Side-chain swaps in a minibinder against an ArsR family transcriptional regulator

The target is an ArsR family transcriptional regulator from an unclassified Halorhabdus.

Target sequence: MSYNESAGAGWKFVESSESAAALLDAALDLEPDEPVTRSELADVADVTLKQLYLDETIADLASAGVFESVEPKQDGEVTYVRNPDSEVLEAAERFDRALGERLDE

Starting binder: SRYLSEEEMSYVFEFIHFILVVVLDIEENSRAITREILRSGEPEVVREKLLEKLRERGVSIEEALRRGRAYIEREMGAEAYERLKEIFLGQ

In silico complex, binder last:
């Protein structure tokens, strides 16, 4: 099965970003409606804070509806919330489950 | 003496934390160090503490602002960056 160029854009994004796969996996592990700081997200995703600051991946995922950034609270640090209605996250979860079941065979 | 507003505290936290981690390569305890720099809430004290850290690594405040600009504008907007310049460059 082949994609047109528009259909492949999601995989090109994941392939080109050092942290996109890790951040999507981390987002699937987060509690909905529970804000996390960038430091906490880096810990869950097992990536460095420096990588997250230099990489525009969080902003790209927020624009895609995976994360919602919220106003800083105490300490002034920006936080992010997993978007439970994200079509991207739903697809990612289905992909992960389907592939994982095949690999466990 | 003037205190940073809640809004200014948010801008300053993000800026200082970015500088510590990205520019100065200080990741261990970086949040705690950022909080300590901000503890007084007084712009002059915050500026001097940041300048001390920058001086240890040979980085000017102007260079720090330049290196942080894209991040701050992306995450918090151009107005936030202009406010940071006012805080750290004076005026």
């Amino acid at each position: 099965m082949s994609y047109n160029e528009s259909a492949g854009a999601g995989w090109k994004f994941v392939e080109s970003s050092e942290s996109a796969a890790a951040l999507l996996d981390a987002a699937l592990d987060l509690e909905p409606d529970e804000p996390v700081t960038r430091s906490e997200l880096a810990d869950v995703a097992d990536v460095t804070l420096k990588q997250l600051y230099l990489d525009e991946t969080i902003a790209d995922l927020a624009s895609a509806g995976v994360f919602e950034s919220v106003e800083p609270k105490q300490d002034g640090e920006v936080t992010y919330v997993r978007n439970p209605d994200s079509e991207v996250l739903e697809a990612a979860e289905r992909f992960d489950r389907a592939l994982g079941e095949r690999l466990d065979e | 003496s003037r205190y940073l507003s809640e809004e200014e505290m948010s801008y300053v936290f993000e800026f200082i934390h970015f500088i510590l981690v990205v520019v100065l390569d200080i990741e261990e305890n970086s949040r705690a160090i950022t909080r300590e720099i901000l503890r007084s809430g007084e712009p002059e004290v915050v500026r001097e503490k940041l300048l001390e850290k920058l001086r240890e690594r040979g980085v000017s405040i102007e260079e720090a602002l330049r290196r942080g600009r894209a991040y701050i504008e992306r995450e918090m907007g151009a107005e936030a960056y202009e406010r940071l310049k006012e805080i750290f460059l004076g005026q």

All structures here are computed rather than measured, as is every verdict on whether a swap strengthens binding, weakens it or leaves it alone.

1. V21A+V22S+E75H is computed to be unfavorable against the starting binder, which serves as the working design. Two valines in the binder's first helix give way to smaller residues, and its fourth helix loses a negative charge. Neither binder can be placed reliably on the target, so contacts cannot explain the result, and the swaps are dropped.

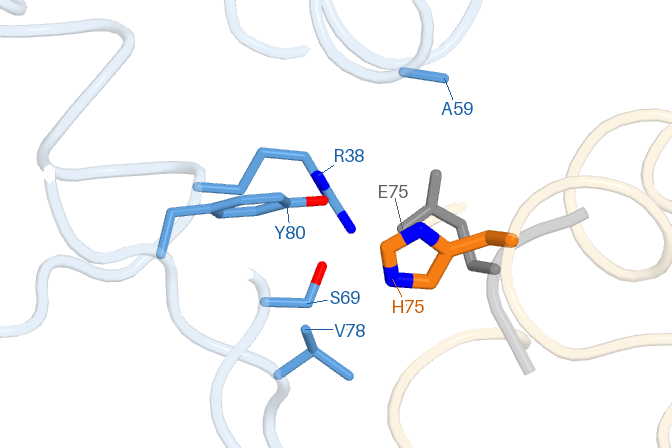
Binder swap E75H with target R38, V78 and Y80; close-ups show the old side chain in gray, the new one in orange and target residues in blue. The close-ups each come from a single predicted structure, whose polar contacts are dashed; only those that persist from model to model count as bonds in the text.

2. With V22W+R35Y, predicted binding is weaker. The binder gains two aromatic rings, one replacing a compact valine in the first helix and the other a positively charged arginine in the second. The binding geometry remains uncertain, and the cost cannot be divided between the swaps. Neither is kept.

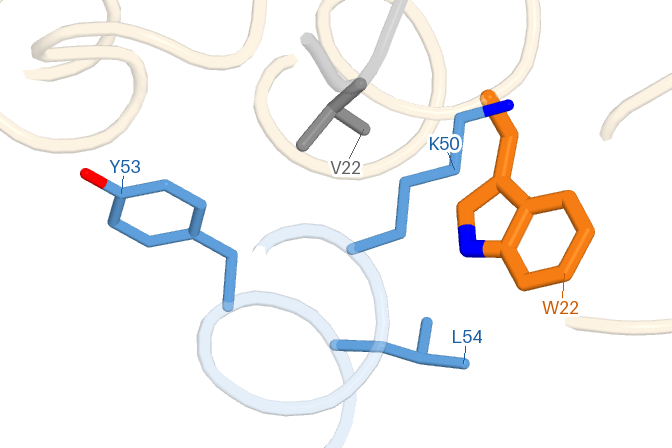
Binder swap V22W with target K50, Y53 and L54.

3. E14Y+F18I+E75M gives a predicted loss. This mutant removes acidic side chains from the binder's first and fourth helices and trades a first-helix ring for a branched aliphatic group. The less charged surface finds no well-defined position on the target, and the working design stands.

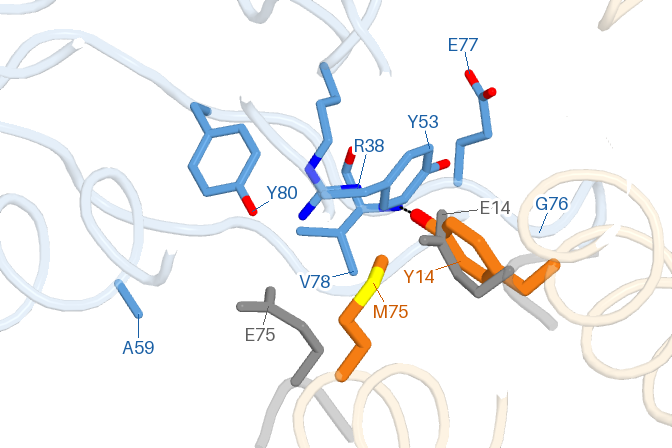
Binder swaps E14Y and E75M with target R38, Y53, V78 and Y80.

4. V22W alone is expected to hurt. Tryptophan at this position of the binder's first helix therefore carries a predicted cost even without R35Y, and valine stays. The large indole may be hard to accommodate, but there is no dependable model of either complex to show a clash.

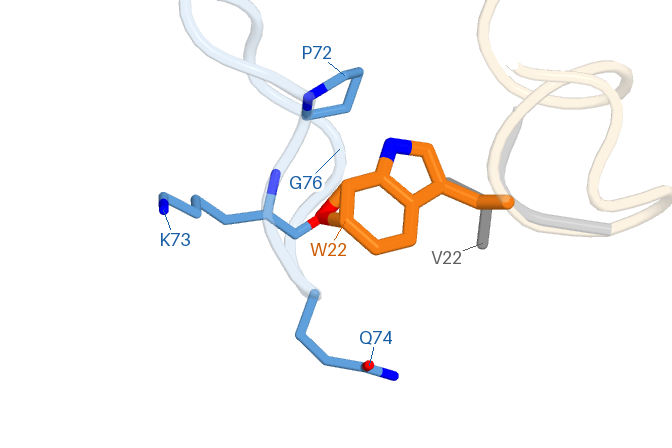
Binder swap V22W, with the old binder laid onto the new pose, and target P72, K73, Q74 and G76.

5. S60D leaves predicted binding about the same. The aspartate sits in a binder loop and forms no lasting contact with the target, which may be why the added charge matters so little. The working design keeps its serine.

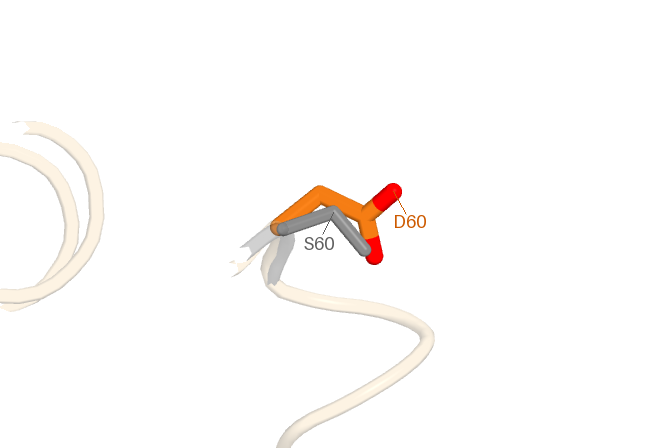
Binder swap S60D, with no target residue near enough to draw.

6. For V22G, predicted binding is weaker, and the swap is discarded. Glycine removes the side chain and tends to loosen a helix, although the uncertain placement of both binders leaves the cause open. With both glycine and tryptophan faring worse than valine, binder position 22 may prefer a nonpolar group of moderate size.

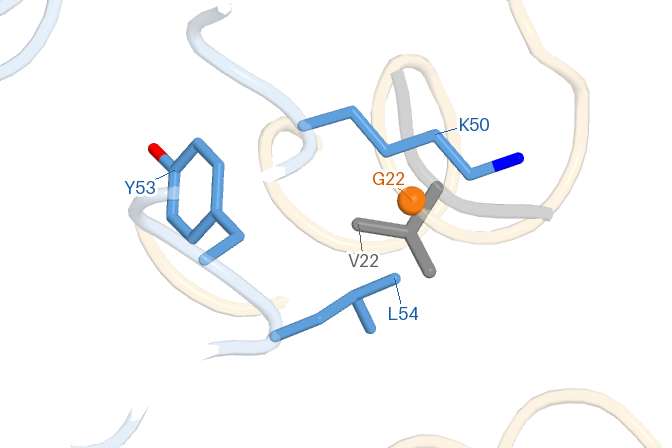
Binder swap V22G with target K50, Y53 and L54.

7. D25Q+E27R is computed to be unfavorable. Two acids in the loop after the binder's first helix become a neutral amide and a base. The target may prefer negative charge on this loop, but neither complex is defined well enough to identify a partner. Both acids stay.

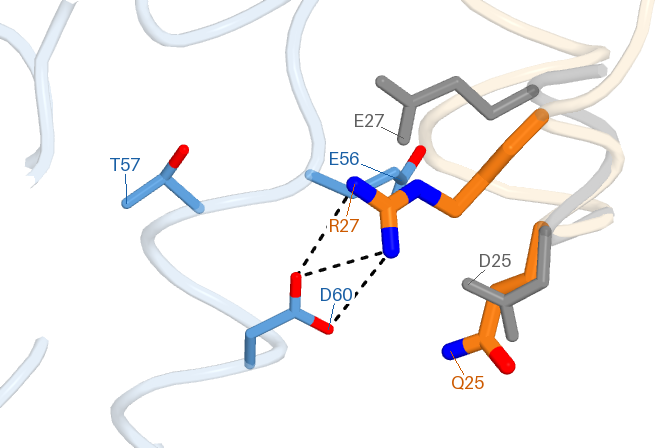
Binder swaps E27R and D25Q, with the old binder laid onto the new pose, and target E56, T57 and D60.

8. M9G+S10N is computed to be roughly neutral. Early in the binder's first helix, a long nonpolar side chain disappears and a small hydroxyl group gives way to an amide. There is no reliable arrangement of the partners to interpret, and the starting sequence remains the working design.

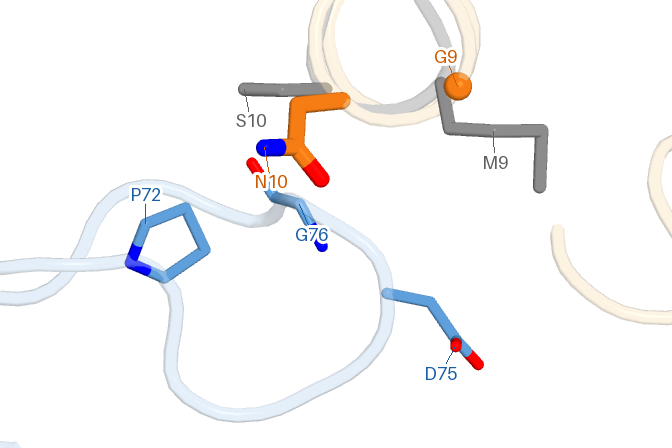
Binder swaps S10N and M9G with target P72, D75 and G76.

9. With F18Y+R31E, the modelled interface improves, and the binder now takes a well-defined position. Y18, in its first helix, rests against target Y53. E31, in its second helix, hydrogen-bonds to target T37 and S39, including the S39 backbone. A carboxylate is a good acceptor for hydroxyl and backbone NH groups, a role arginine cannot fill, and this may offset the nearby negative charge of target E77. Either swap could account for the gain, and both enter the working design.

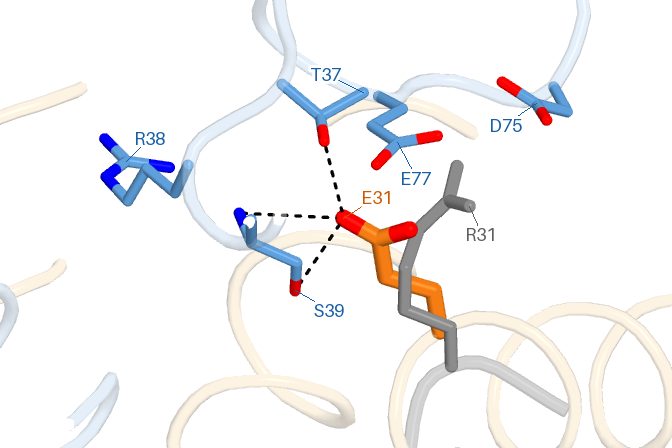
Binder swap R31E with target T37, S39 and E77.

10. M9F+R74Q brings a predicted loss. In the working design, first-helix M9 only grazes the target loop at Q74, D75 and G76, whereas fourth-helix R74 lies against target E56 and forms a salt bridge with it. Glutamine cannot preserve that charge pair, and a rigid phenyl ring may fit poorly beside the loop. The mutant no longer docks convincingly and is set aside.

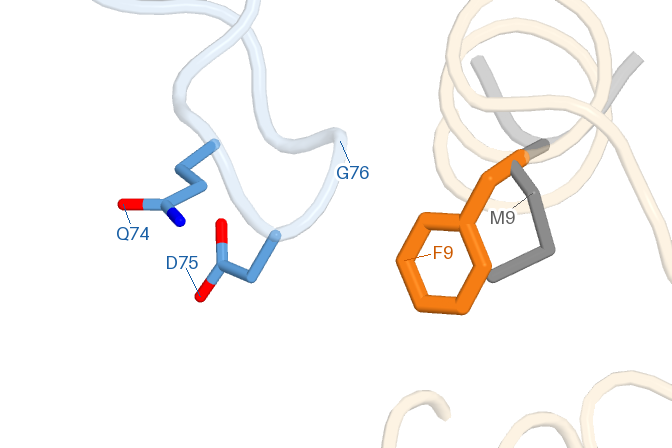
Binder swap M9F with target Q74, D75 and G76.

11. With D25S+E27P, the modelled interface deteriorates sharply. Before the swaps, the binder loop holds the target in two ways: D25 pairs with target K50, while E27 lies against target T48 and L49 and hydrogen-bonds to the L49 backbone. Serine lacks the charge, and proline both removes a carboxylate and constrains the loop. Either change could explain why the mutant has no settled position, and neither is retained.

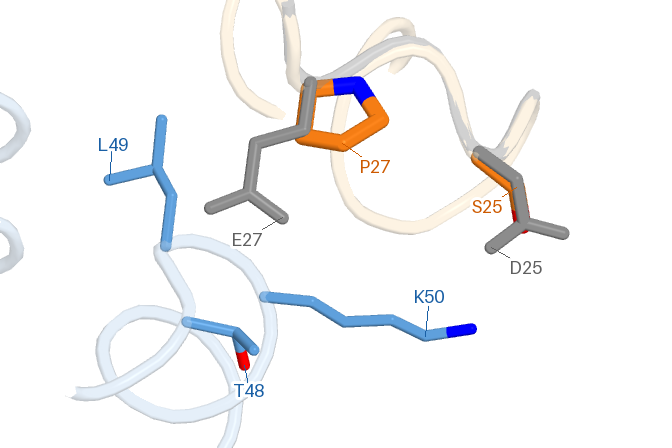
Binder swaps E27P and D25S, with the mutant laid onto the earlier design's pose, and target T48, L49 and K50.

12. S10R+E14K+V21F makes predicted binding far weaker. All three positions in the binder's first helix meet the target in the working design: S10 touches target P72, E14 forms a salt bridge with target R38 and contacts V78, and V21 nestles among target L49, K50 and Y53. Lysine would turn an attraction into a repulsion, while arginine and phenylalanine may overfill sites occupied by small residues. These remain inferences, since the mutant cannot be placed reliably. The working design is unchanged.

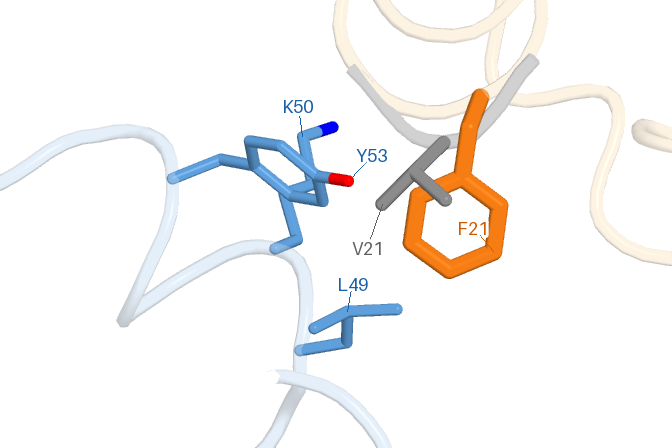
Binder swap V21F with target L49, K50 and Y53.

13. S10T is expected to help. Threonine keeps the first helix in contact with target P72 and adds a hydrogen bond to the backbone of target G76. Binder M9 and F13 also settle against target D75, although binder R35 comes near the like-charged target K73. The extra methyl group may orient the hydroxyl and seat the helix more closely along this target loop. Here the gain belongs to a single swap, which is carried forward.

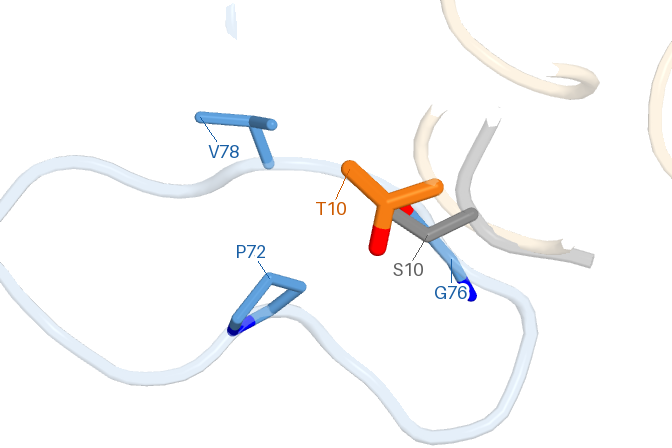
Binder swap S10T with target P72, G76 and V78.

14. M9L+E27D+Y71F yields a predicted gain. Binder L9 only skims the target loop where methionine rested on D75, and the shorter binder D27 gives up the hydrogen bond to the target L49 backbone. In the fourth helix, F71 stays against target Y53 but lacks the hydroxyl that bonded to target R38. Binder E31 also loses its bond to the target S39 backbone. These losses do not explain the improvement, and no swap can be singled out. All three join the working design.

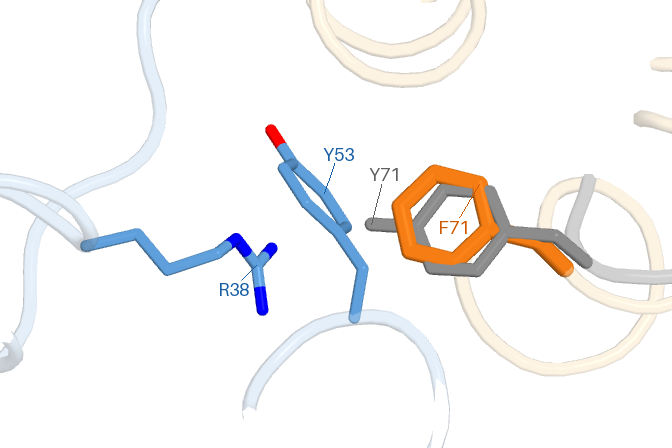
Binder swap Y71F with target R38 and Y53.

15. T34V+A80V is expected to hurt. Neither position, in the binder's second and fifth helices respectively, has a persistent target contact before or after. The differences appear elsewhere: binder T10 loses its hydrogen bond to target G76, and binder E31 loses both its bond to target T37 and its packing against S39. The valines may alter how the binder's helices fit together, displacing these interface residues. They are not adopted.

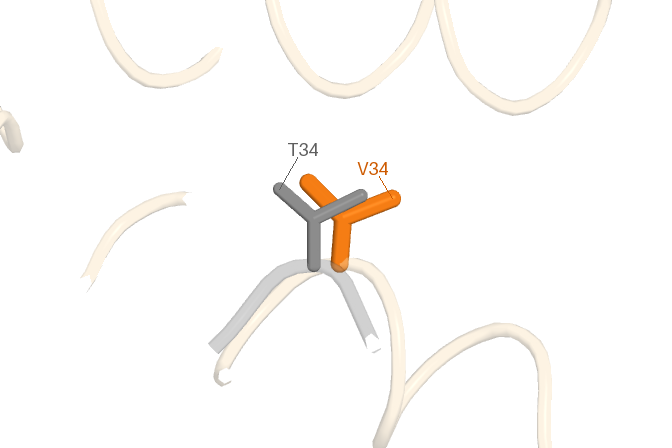
Binder swap T34V, with no target residue within drawing range.

16. With L51R+S60E, predicted binding is essentially unchanged. Position 51 in the binder's third helix and position 60 in a loop do not engage the target with either the old or the new side chains. As with S60D, charge added away from the interface appears to be tolerated without benefit. The working design stays as it is.

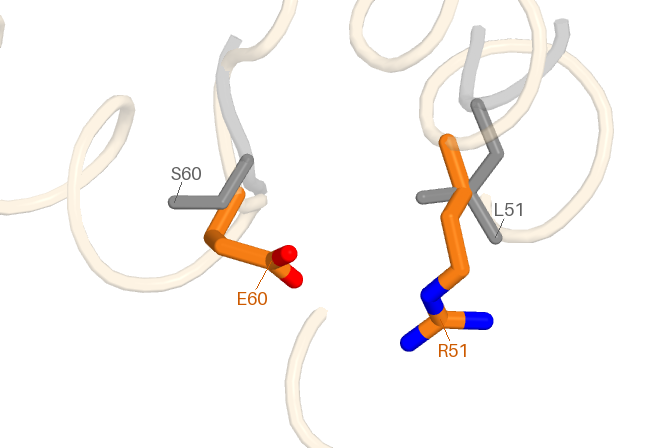
Binder swaps L51R and S60E, with no target residue close enough to show.

17. D27L+F71Y is computed to be unfavorable. Leucine in the binder loop loses the slight touch that aspartate had with target L49. The restored tyrosine keeps its place against target Y53 and again hydrogen-bonds to target R38. Binder R74 gains a salt bridge to target D60, and binder E75 gains one to target R38 along with a hydrogen bond to target Y80. Against this, binder T10 loses both its packing and its hydrogen bond with target G76. That loss may outweigh the new polar contacts, though the two swaps are not separated. Both are dropped.

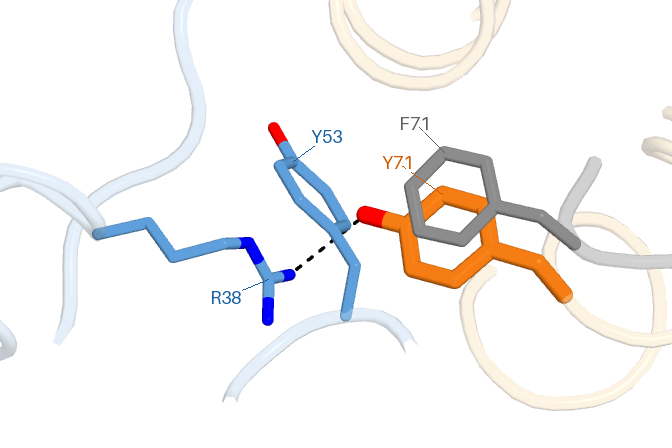
Binder swap F71Y with target R38 and Y53.

18. With E6P+L38I, predicted binding is stronger. In the binder's second helix, I38 sits against target D75, which leucine scarcely reached. Binder position 6 stays out of regular contact, though proline is often well accommodated near the start of a helix. Elsewhere, binder E14 gains a hydrogen bond to the target V78 backbone, and binder R74 and E75 form salt bridges with target D60 and R38, respectively. The swaps may together adjust how the binder is seated, and both are kept.

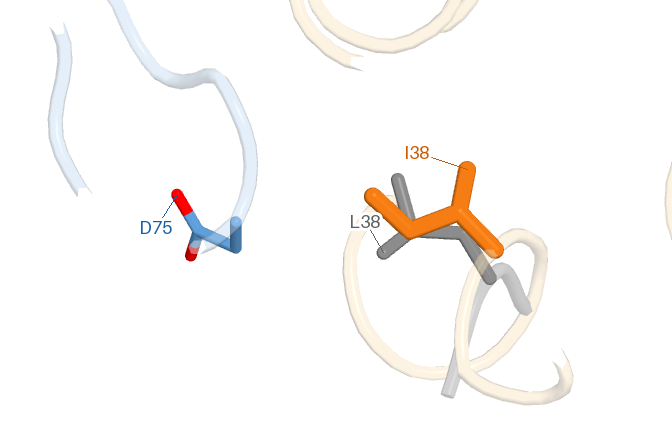
Binder swap L38I with target D75.

The best design overall is mutant 18, which differs from the start by E6P+M9L+S10T+F18Y+E27D+R31E+L38I+Y71F. Its predicted binding is far stronger than that of the starting binder, and its interface is modelled with confidence.

Final binder: SRYLSPEELTYVFEFIHYILVVVLDIDENSEAITREIIRSGEPEVVREKLLEKLRERGVSIEEALRRGRAFIEREMGAEAYERLKEIFLGQ

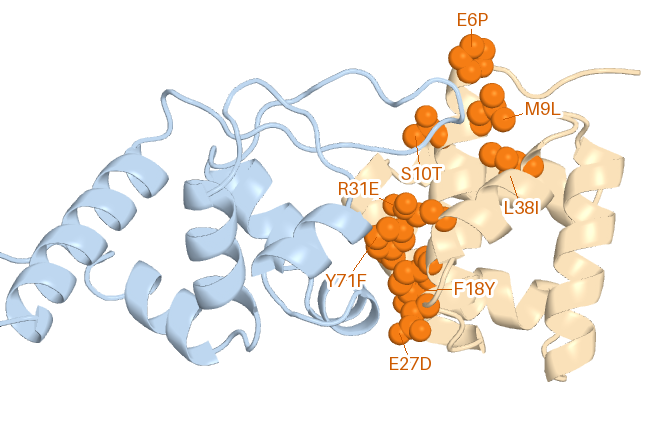
The whole final complex, with the target in pale blue, the binder in pale orange and the side chains that differ from the start as orange spheres.

For this target, the predictions favor a binder that covers the patch formed by target L49, K50, Y53 and L54 with compact nonpolar groups and rings. Binder V21 and V22 supply the former. Binder Y18 and F71 lie against target Y53, and binder H17 hydrogen-bonds to it. Along the target loop from P72 to V78, the favored binder has threonine at position 10, bonding to the target G76 backbone, with F13 and I38 providing nonpolar packing.

Around these contacts, the models favor matched charges and hydrogen bonds. Binder acids E14 and E75 meet target R38, binder D25 meets target K50, and binder E31 bonds to target T37 and S39. Binder R35 pairs with target D75 and E77, and binder R74 with target E56 and D60.

The predictions argue against glycine or tryptophan at binder position 22. Less directly, because the swaps come in combinations, they disfavor bulky residues at 10 and 21, removal or reversal of the charges at 14, 25, 74 and 75, and proline at 27. Changes that pull binder T10 away from target G76 also look best avoided, even when they lie outside the interface or add salt bridges elsewhere.